Designing a minibinder against a PEP-CTERM protein

The binder covers a surface of strands and adjoining loops, rich in aromatic side chains and dotted with arginines, on a PEP-CTERM sorting domain-containing protein from Pseudoduganella buxea. Every structure and binding outcome described here is predicted by computation, not measured.

Target sequence: MLKQLIVVGALGACTLAHAEVKDLQVVFKGFINERTNTFDPNGRLQAFFSVDDLNNDGSYSLDEVVYFQAGSIYGTGCGDDYPVFTCLSSFSYTPGSAPIFQAEYAVHDEMFYRSESWNTGVSYSNSFSSMWGNSYYYGYRWTAETQTYVLSATAAVPEPEQYAMLGLGLAGLLAFSRRKRG

Starting binder, 67 residues: QFRKFDDPFEFFAFQIAEGVMNLIQMQGIELKATEDEVIDYVYDNLDEFAKLDFDEIADEVLEKFNN

Structure prediction before any mutation:
């Protein structure tokens, strides 16, 4: 179900002037909001990652991720640098399918604790607690109605290609609205 | 320098700003401010914002920058 709507962005042969690295954005849309326990069609999560096709096998594994950013998680490995812990612990992406990853971020500071956890296809959570007593928890759960869009941004000139990426994004949406290519 | 926040209250304000900006993005809203602008705003009002939940802080941030 997470694969029902995959938007193929403006990648392809016209970006051959660049290195082998592909820059991608994934957007997940439509979640059960755990604070209300109701479906929010506008609920949105996003991640950015860059992959290098090192083994040319048609899919990308954790070792091929050269850039990753989701929420407060920056980086492709696991690092514990007090008071911050961050980790991208799993990643798999095959073009035409939803990216799958697990990642976490935590801050254990004297004044506050913050945590963010990604288990794509299952759940996302973000929590905060401070010495002043404010605390919160925001969570999304994936459902059968959750949509996934993968947008390509490997064009070297995002400013001029902003119109091209918008146009190709619209073309990708039109292609998905006609039929899913999988 | 490798430590961006010598002031622990600025680090606190940074974490509030990150959480609030993420919450705004999670709602599909484009915030018309840079991260540094939000951090400065939160830091300058930290006594007040430390008493609010993130929904309330997000409303203040949106009123400040998107109007």
């Amino acid at each position: 179900m997470l694969k029902q709507l995959i938007v193929v962005g403006a990648l392809g042969a016209c970006t051959l002037a660049h290195a082998e690295v592909k820059d991608l954005q994934v957007v997940f849309k439509g979640f059960i909001n755990e604070r209300t326990n109701t479906f929010d069609p506008n609920g949105r999560l996003q991640a950015f990652f860059s992959v290098d096709d090192l083994n040319n096998d048609g899919s990308y594994s954790l070792d091929e991720v050269v850039y990753f950013q989701a929420g407060s998680i920056y980086g492709t490995g696991c690092g514990d640098d007090y008071p911050v812990f961050t980790c991208l612990s799993s990643f798999s992406y095959t073009p035409g399918s939803a990216p799958i990853f697990q990642a976490e971020y935590a801050v254990h500071d004297e004044m506050f604790y913050r945590s963010e956890s990604w288990n794509t296809g299952v759940s996302y959570s973000n929590s905060f607690s401070s010495m002043w007593g404010n605390s919160y928890y925001y969570g999304y759960r994936w459902t059968a109605e959750t949509q996934t869009y993968v947008l390509s941004a490997t064009a070297a000139v995002p400013e001029p290609e902003q119109y091209a990426m918008l146009g190709l994004g619209l073309a990708g949406l039109l292609a998905f609205s006609r039929r899913k290519r999988g | 320098q490798f430590r961006k926040f010598d002031d622990p209250f600025e680090f606190f304000a940074f974490q509030i700003a990150e959480g609030v900006m993420n919450l705004i993005q999670m709602q599909g809203i484009e915030l018309k401010a840079t991260e540094d602008e939000v951090i400065d705003y939160v830091y300058d009002n930290l006594d007040e914002f430390a008493k609010l939940d993130f929904d309330e802080i997000a409303d203040e941030v949106l009123e400040k920058f998107n109007n």

Each mutant is compared with the parent, the best design so far, and all swaps are in the binder.

1. Problem: What does Gln25Asn + Met26His do in helix 1? Solution: Predicted binding is reduced. The shorter Asn25 loses contact with target Arg44 and Gln46. His26 hydrogen-bonds to target Asn33 and Tyr140, but gives up methionine's packing against Leu45 and Tyr124 and its backbone bond to Arg44. The binder shifts.

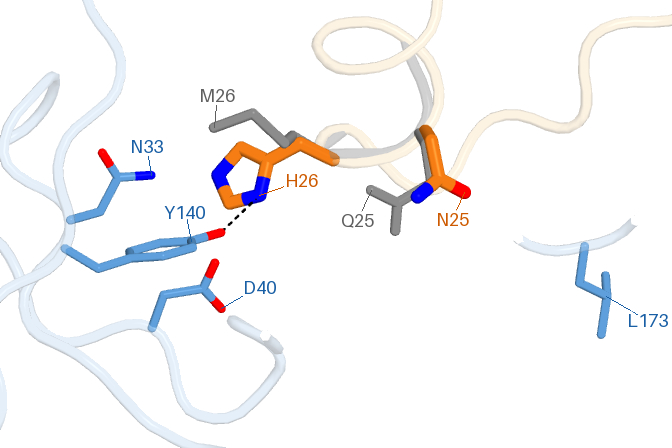
Gln25Asn + Met26His, with old side chains gray, new ones orange and target residues, including Asn33 and Tyr140, blue. These views use one predicted model apiece and draw its polar contacts as dashes; the text counts only contacts that most of the models share.

2. Problem: How does Gln15Tyr + Phe54Val, in helices 1 and 3, fare? Solution: Predicted binding is much weaker, and the binder cannot be placed reliably. In the parent, Gln15 hydrogen-bonds to target Tyr105 and Arg114, while Phe54 lies against target Phe128, Tyr136 and Tyr138. Tyrosine may crowd the first site, or valine underfill the second.

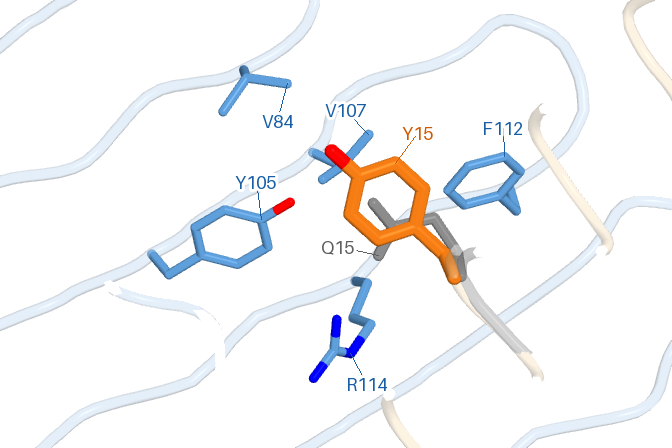
Gln15Tyr overlaid on the parent's pose, near target Tyr105, Phe112 and Arg114.

3. Problem: What follows from Phe9Thr + Phe11Leu in helix 1? Solution: Predicted affinity decreases sharply. Thr9 loses target Trp132 and only grazes Met111. Leu11 keeps target Val107 and Phe112 but misses Pro83 and Asp109, and the binder moves. The smaller side chains probably cover this largely nonpolar patch less well.

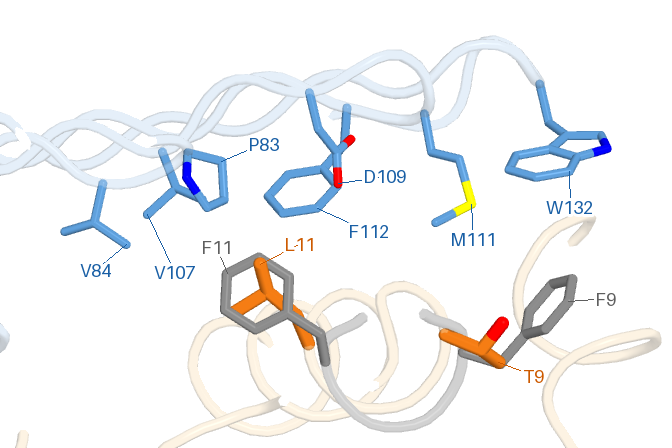
Phe9Thr + Phe11Leu beside target Val107, Met111, Phe112 and Trp132.

4. Problem: What is the effect of Phe9Gln + Phe54Leu, in helices 1 and 3? Solution: Predicted binding is essentially unchanged, and the parent stays. Gln9 lets go of target Met111 and Trp132, while Leu54 loses target Phe128 but retains Tyr136 and Tyr138. The ring at position 9 seems dispensable, which casts suspicion on Phe11Leu in the previous mutant.

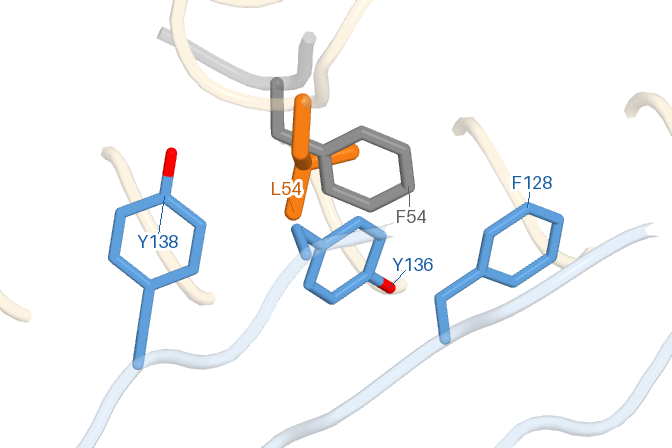
Phe54Leu with target Phe128, Tyr136 and Tyr138.

5. Problem: How does Phe9Lys + Met26His + Phe54Met compare with the parent? Solution: It is expected to be a far weaker binder. No dependable pose emerges to explain why. As in mutant 1, histidine replaces the methionine that rests on target Leu45, Tyr124 and Tyr140, a plausible but unproven cause.

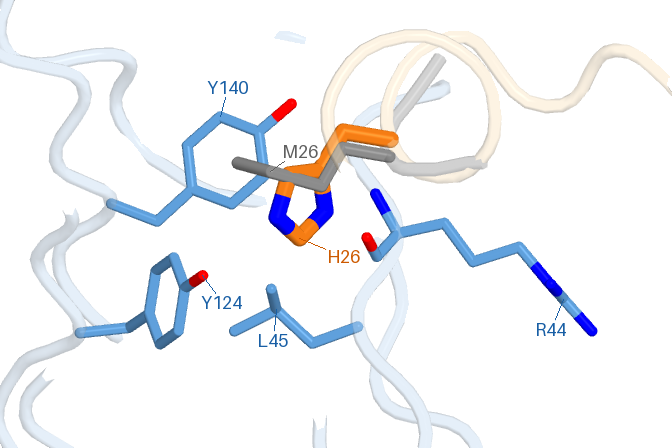
Met26His overlaid on the parent's pose, near target Arg44, Leu45, Tyr124 and Tyr140.

6. Problem: What comes of Phe2Gln + Phe12Leu + Gln27Arg, in the opening loop and helix 1? Solution: Predicted binding is improved, and this becomes the parent. Leu12 keeps target Met111, Phe112, Phe128 and Trp132, losing only Ser130, while Gln2 and Arg27 merely brush the target. Binder Gln15 and Ile16 gain packing against target Arg114 and Phe128, respectively. Leucine may let the helix settle closer, though no swap is tested alone.

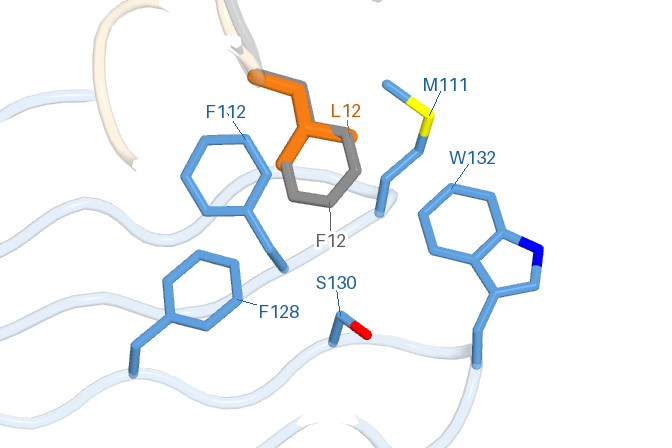
Phe12Leu among target Met111, Phe112, Phe128 and Trp132.

7. Problem: What happens with Pro8Leu + Met26Ile in helix 1? Solution: The pair is computed to be strongly unfavorable, leaving the binder's placement uncertain. The parent's Pro8 hardly meets the target, whereas Met26 packs extensively and bonds through its backbone to target Arg44 and Tyr140. Isoleucine is also hydrophobic, but its branch near the backbone may fit poorly.

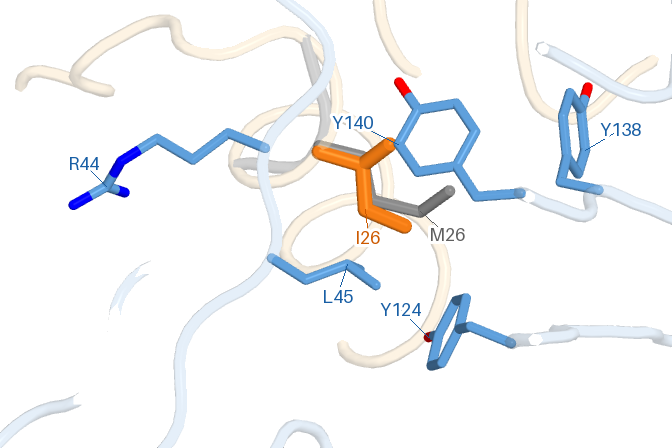
Met26Ile overlaid on the parent's pose, near target Leu45, Tyr124 and Tyr140.

8. Problem: What does Gln15Glu + Gln25Arg + Asp53Val do, in helix 1 and the loop before helix 3? Solution: Predicted affinity decreases greatly, with no trustworthy pose. Valine cannot keep Asp53's salt bridge to target Arg35. Glu15 lacks glutamine's hydrogen-bond donor, and Arg25 may be repelled by target Arg44. Any of these could contribute.

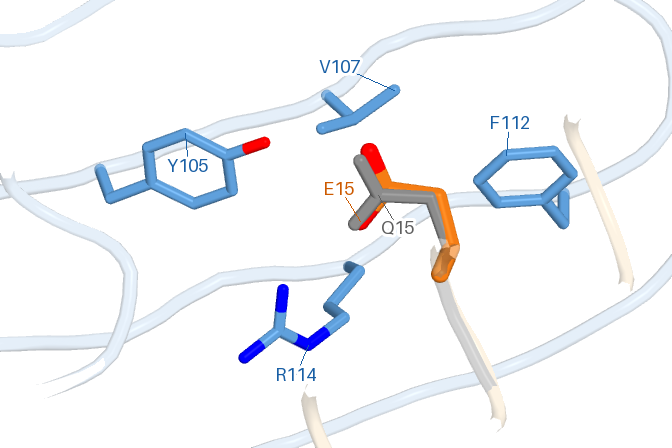
Gln15Glu overlaid on the parent's pose, near target Tyr105 and Arg114.

9. Problem: How does Ala50Tyr + Phe54Trp, in helices 2 and 3, fare? Solution: Predicted affinity increases, and both swaps carry forward. Tyr50 adds packing against target Trp132 and keeps the backbone bond to Asn134. Trp54 meets target Phe128, Tyr136 and Tyr138, as phenylalanine does. The binder shifts, and its Gln25 bonds to target Arg44. Larger aromatic surfaces probably suit this ring-rich region, though the credit cannot be divided.

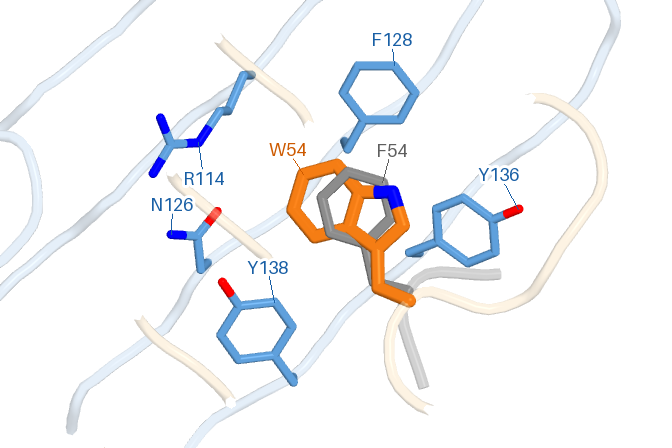
Phe54Trp beside target Phe128, Tyr136 and Tyr138.

10. Problem: What about Gln1Met + Arg27Lys, at the N-terminus and the end of helix 1? Solution: Predicted binding is about unchanged, so the parent is kept. Met1 loses a faint contact with target Tyr74, and Lys27, positive like arginine, still only skims target Asn42. Both positions appear peripheral.

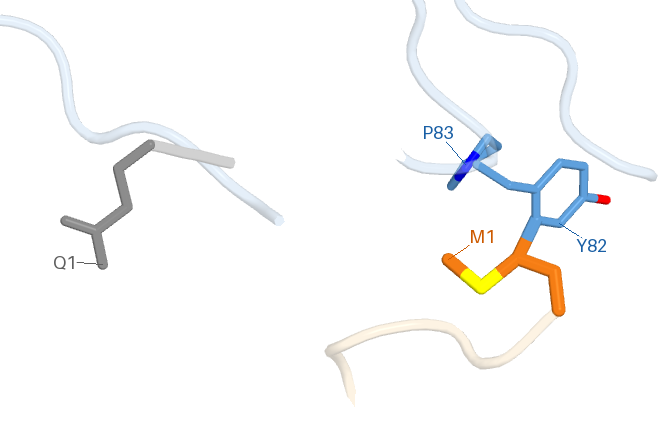
Gln1Met with target Tyr82 and Pro83.

11. Problem: What results from Phe9Lys + Asn22Val + Met26His, all in helix 1? Solution: Predicted binding is greatly reduced. Lys9 leaves target Met111 and Trp132, and Val22 forfeits a hydrogen bond to target Tyr124. His26 finds new bonds to target Gln46, Glu116 and Tyr124, but the binder moves and its Phe11 loses target Pro83, Val107 and Asp109. The new bonds apparently cannot repay the lost packing.

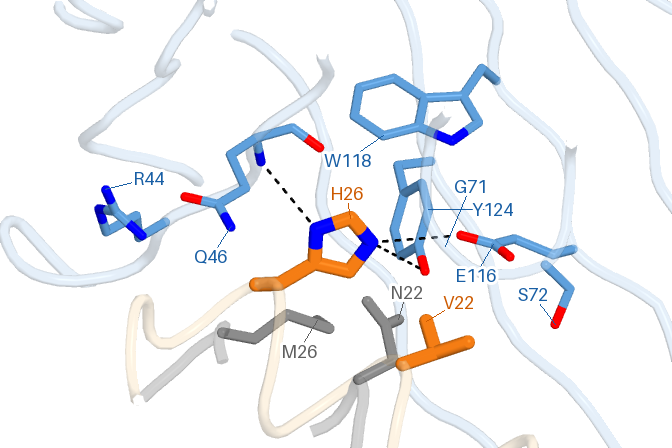
Asn22Val + Met26His near target Arg44, Gln46, Glu116 and Tyr124.

12. Problem: How does helix 1 respond to Phe14Met + Leu23Lys? Solution: Predicted binding is weaker. Met14 loses a marginal contact with target Tyr105. Lys23 still lies against target Tyr138, but binder Met26 loses its backbone bond to target Tyr140. Placing a charge where leucine packs may be costly.

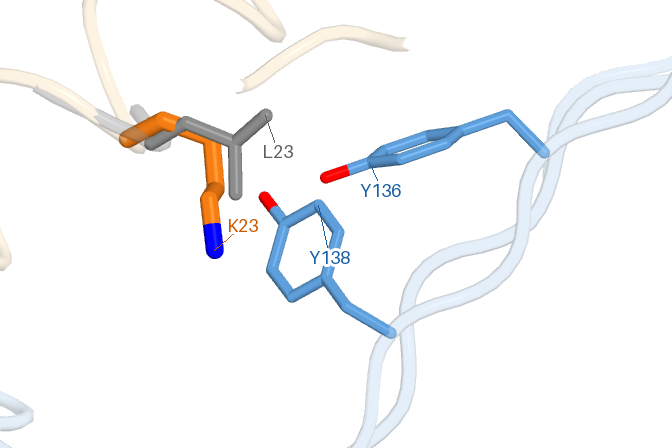
Leu23Lys beside target Tyr136 and Tyr138.

13. Problem: What is the effect of Gln25Tyr + Asp55Arg, in helices 1 and 3? Solution: The mutant is expected to be a much weaker binder. Arg55 replaces a salt bridge to target Arg35 with a like charge, and binder Asp53 loses its own bridge as the pose changes. Tyr25 keeps target Gln46 but loses the bond to Arg44. Charge repulsion is a likely contributor.

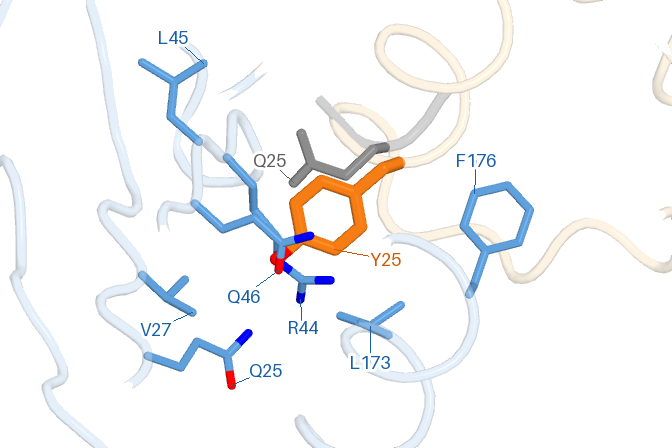
Gln25Tyr near target Arg44, Gln46 and Leu173.

14. Problem: What does the double charge reversal Glu60Lys + Glu63Lys do in helix 3? Solution: It is computed to be favorable and gives the new parent. Neither position holds a lasting contact with the target, before or after. Elsewhere, binder Gln25 loses its bond to target Arg44, and binder Trp54 its packing against target Tyr136. The contacts do not explain the gain.

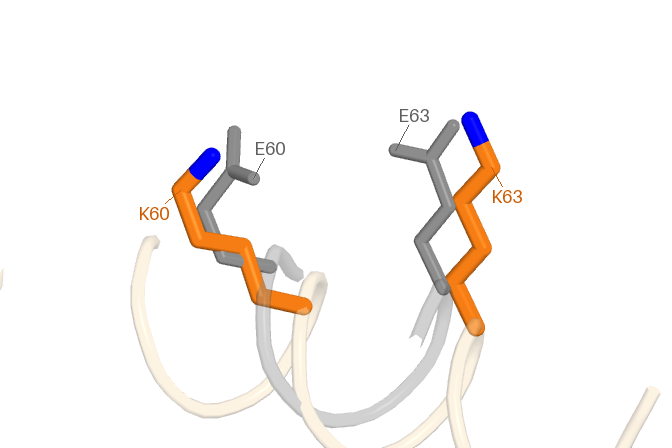
Glu60Lys + Glu63Lys, with no target residue close enough to draw.

15. Problem: How does Asn22Phe + Gln25Met in helix 1 compare? Solution: Predicted affinity decreases. Phe22 trades a hydrogen bond to target Glu116 for packing against Leu45, Tyr124, Asn126 and Tyr138, while Met25 loses target Gln46. The binder shifts, and its Met26 parts from target Arg44, Leu45 and Tyr124. The new ring seems to compete for Met26's site.

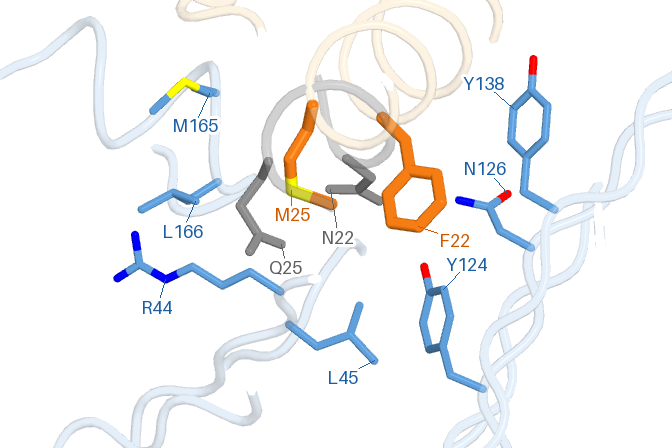
Asn22Phe + Gln25Met near target Arg44, Leu45, Tyr124 and Tyr138.

16. Problem: What follows from Gly28Gln + Trp54Ile, in a loop and helix 3? Solution: Predicted binding is far weaker. Gln28 gains a hydrogen bond to target Asp40, but Ile54 reaches only target Tyr136, abandoning Arg114, Phe128 and Tyr138. In the altered pose, binder Met26 loses its backbone bond to target Arg44. Losing either the broad ring or glycine's flexibility could be responsible.

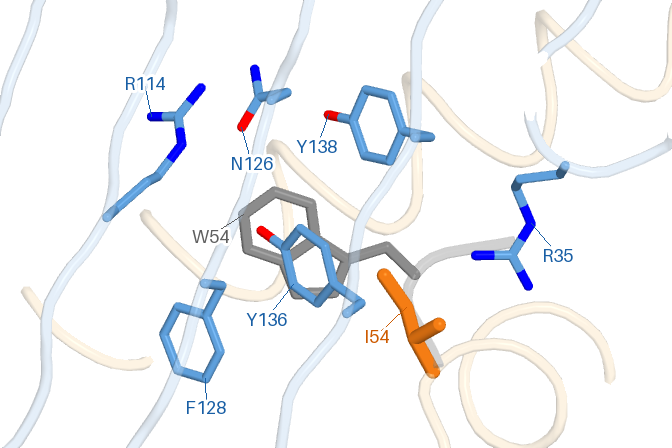
Trp54Ile among target Arg114, Phe128, Tyr136 and Tyr138.

17. Problem: What comes of Phe14Ile + Leu52Phe, in helix 1 and the loop before helix 3? Solution: The pair is computed to be unfavorable. Ile14 scarcely reaches the target. The binder shifts, and its residues 51 and 52 both lose backbone hydrogen bonds to target Tyr136, suggesting that the bulkier Phe52 may unsettle the loop.

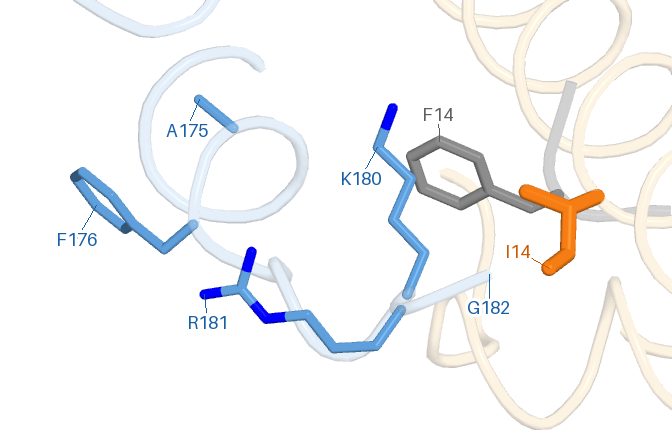
Phe14Ile near target Phe176, Lys180 and Arg181.

18. Problem: How does Phe11Ser + Gln15Asp + Trp54Val, in helices 1 and 3, fare? Solution: Predicted binding is sharply reduced, and no convincing arrangement emerges. The swaps remove rings that cover target Val107 and Phe112 at one site and Phe128 and Tyr138 at another. Asp15 may also be too short to reproduce glutamine's hydrogen bonds.

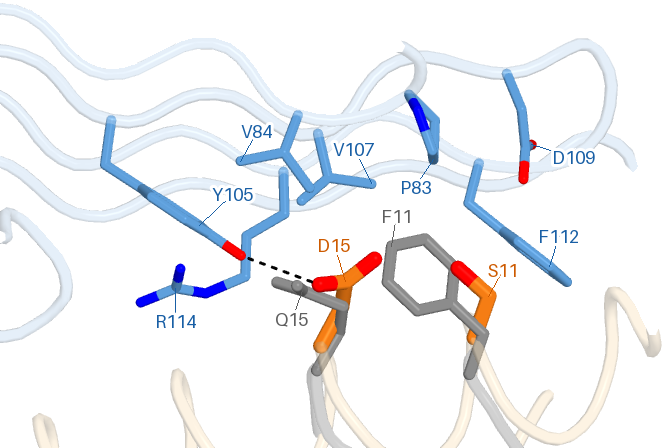
Phe11Ser + Gln15Asp overlaid on the parent's pose, near target Tyr105, Val107, Phe112 and Arg114.

The best design is mutant 14, which carries Phe2Gln + Phe12Leu + Gln27Arg + Ala50Tyr + Phe54Trp + Glu60Lys + Glu63Lys. Its predicted binding is far stronger than the starting binder's, and its interface is modelled with confidence.

Final sequence: QQRKFDDPFEFLAFQIAEGVMNLIQMRGIELKATEDEVIDYVYDNLDEFYKLDWDEIADKVLKKFNN

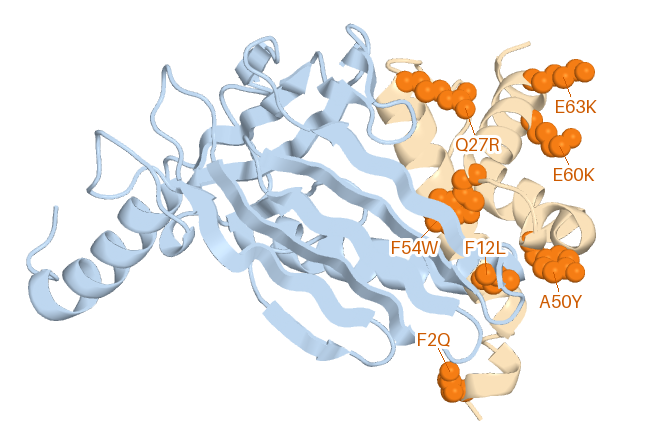
The final complex, with the target pale blue, the binder pale orange and side chains that differ from the start as orange spheres.

What does this target want from a binder? The swaps come in groups, so single-position preferences are inferred. Along helix 1, the predictions favor an aromatic Phe11 against target Val107 and Phe112, a hydrophobic Leu12 against target Phe128 and Trp132, and a neutral Gln15 bonding to target Tyr105 and Arg114. Farther along, they favor a small polar Asn22, a nonpolar Leu23 and a flexible Met26, which lies among target Leu45, Tyr124 and Tyr140 and pairs its backbone with Arg44.

Beyond that helix, they favor large aromatics, with Tyr50 on target Trp132 and Trp54 on target Phe128 and Tyr138. They also favor backbone bonds from binder residues 51 and 52 to target Tyr136, and acidic Asp53 and Asp55 facing target Arg35. Lysines at binder positions 60 and 63 are favored as a pair, for no visible reason.

The predictions argue against histidine or isoleucine at binder position 26, smaller side chains at 11, valine or isoleucine at 54, a bulky ring at 22 and positive charge at 23 or 55. Added contacts tend to be disfavored when they pull Phe11 or Met26 from their sites.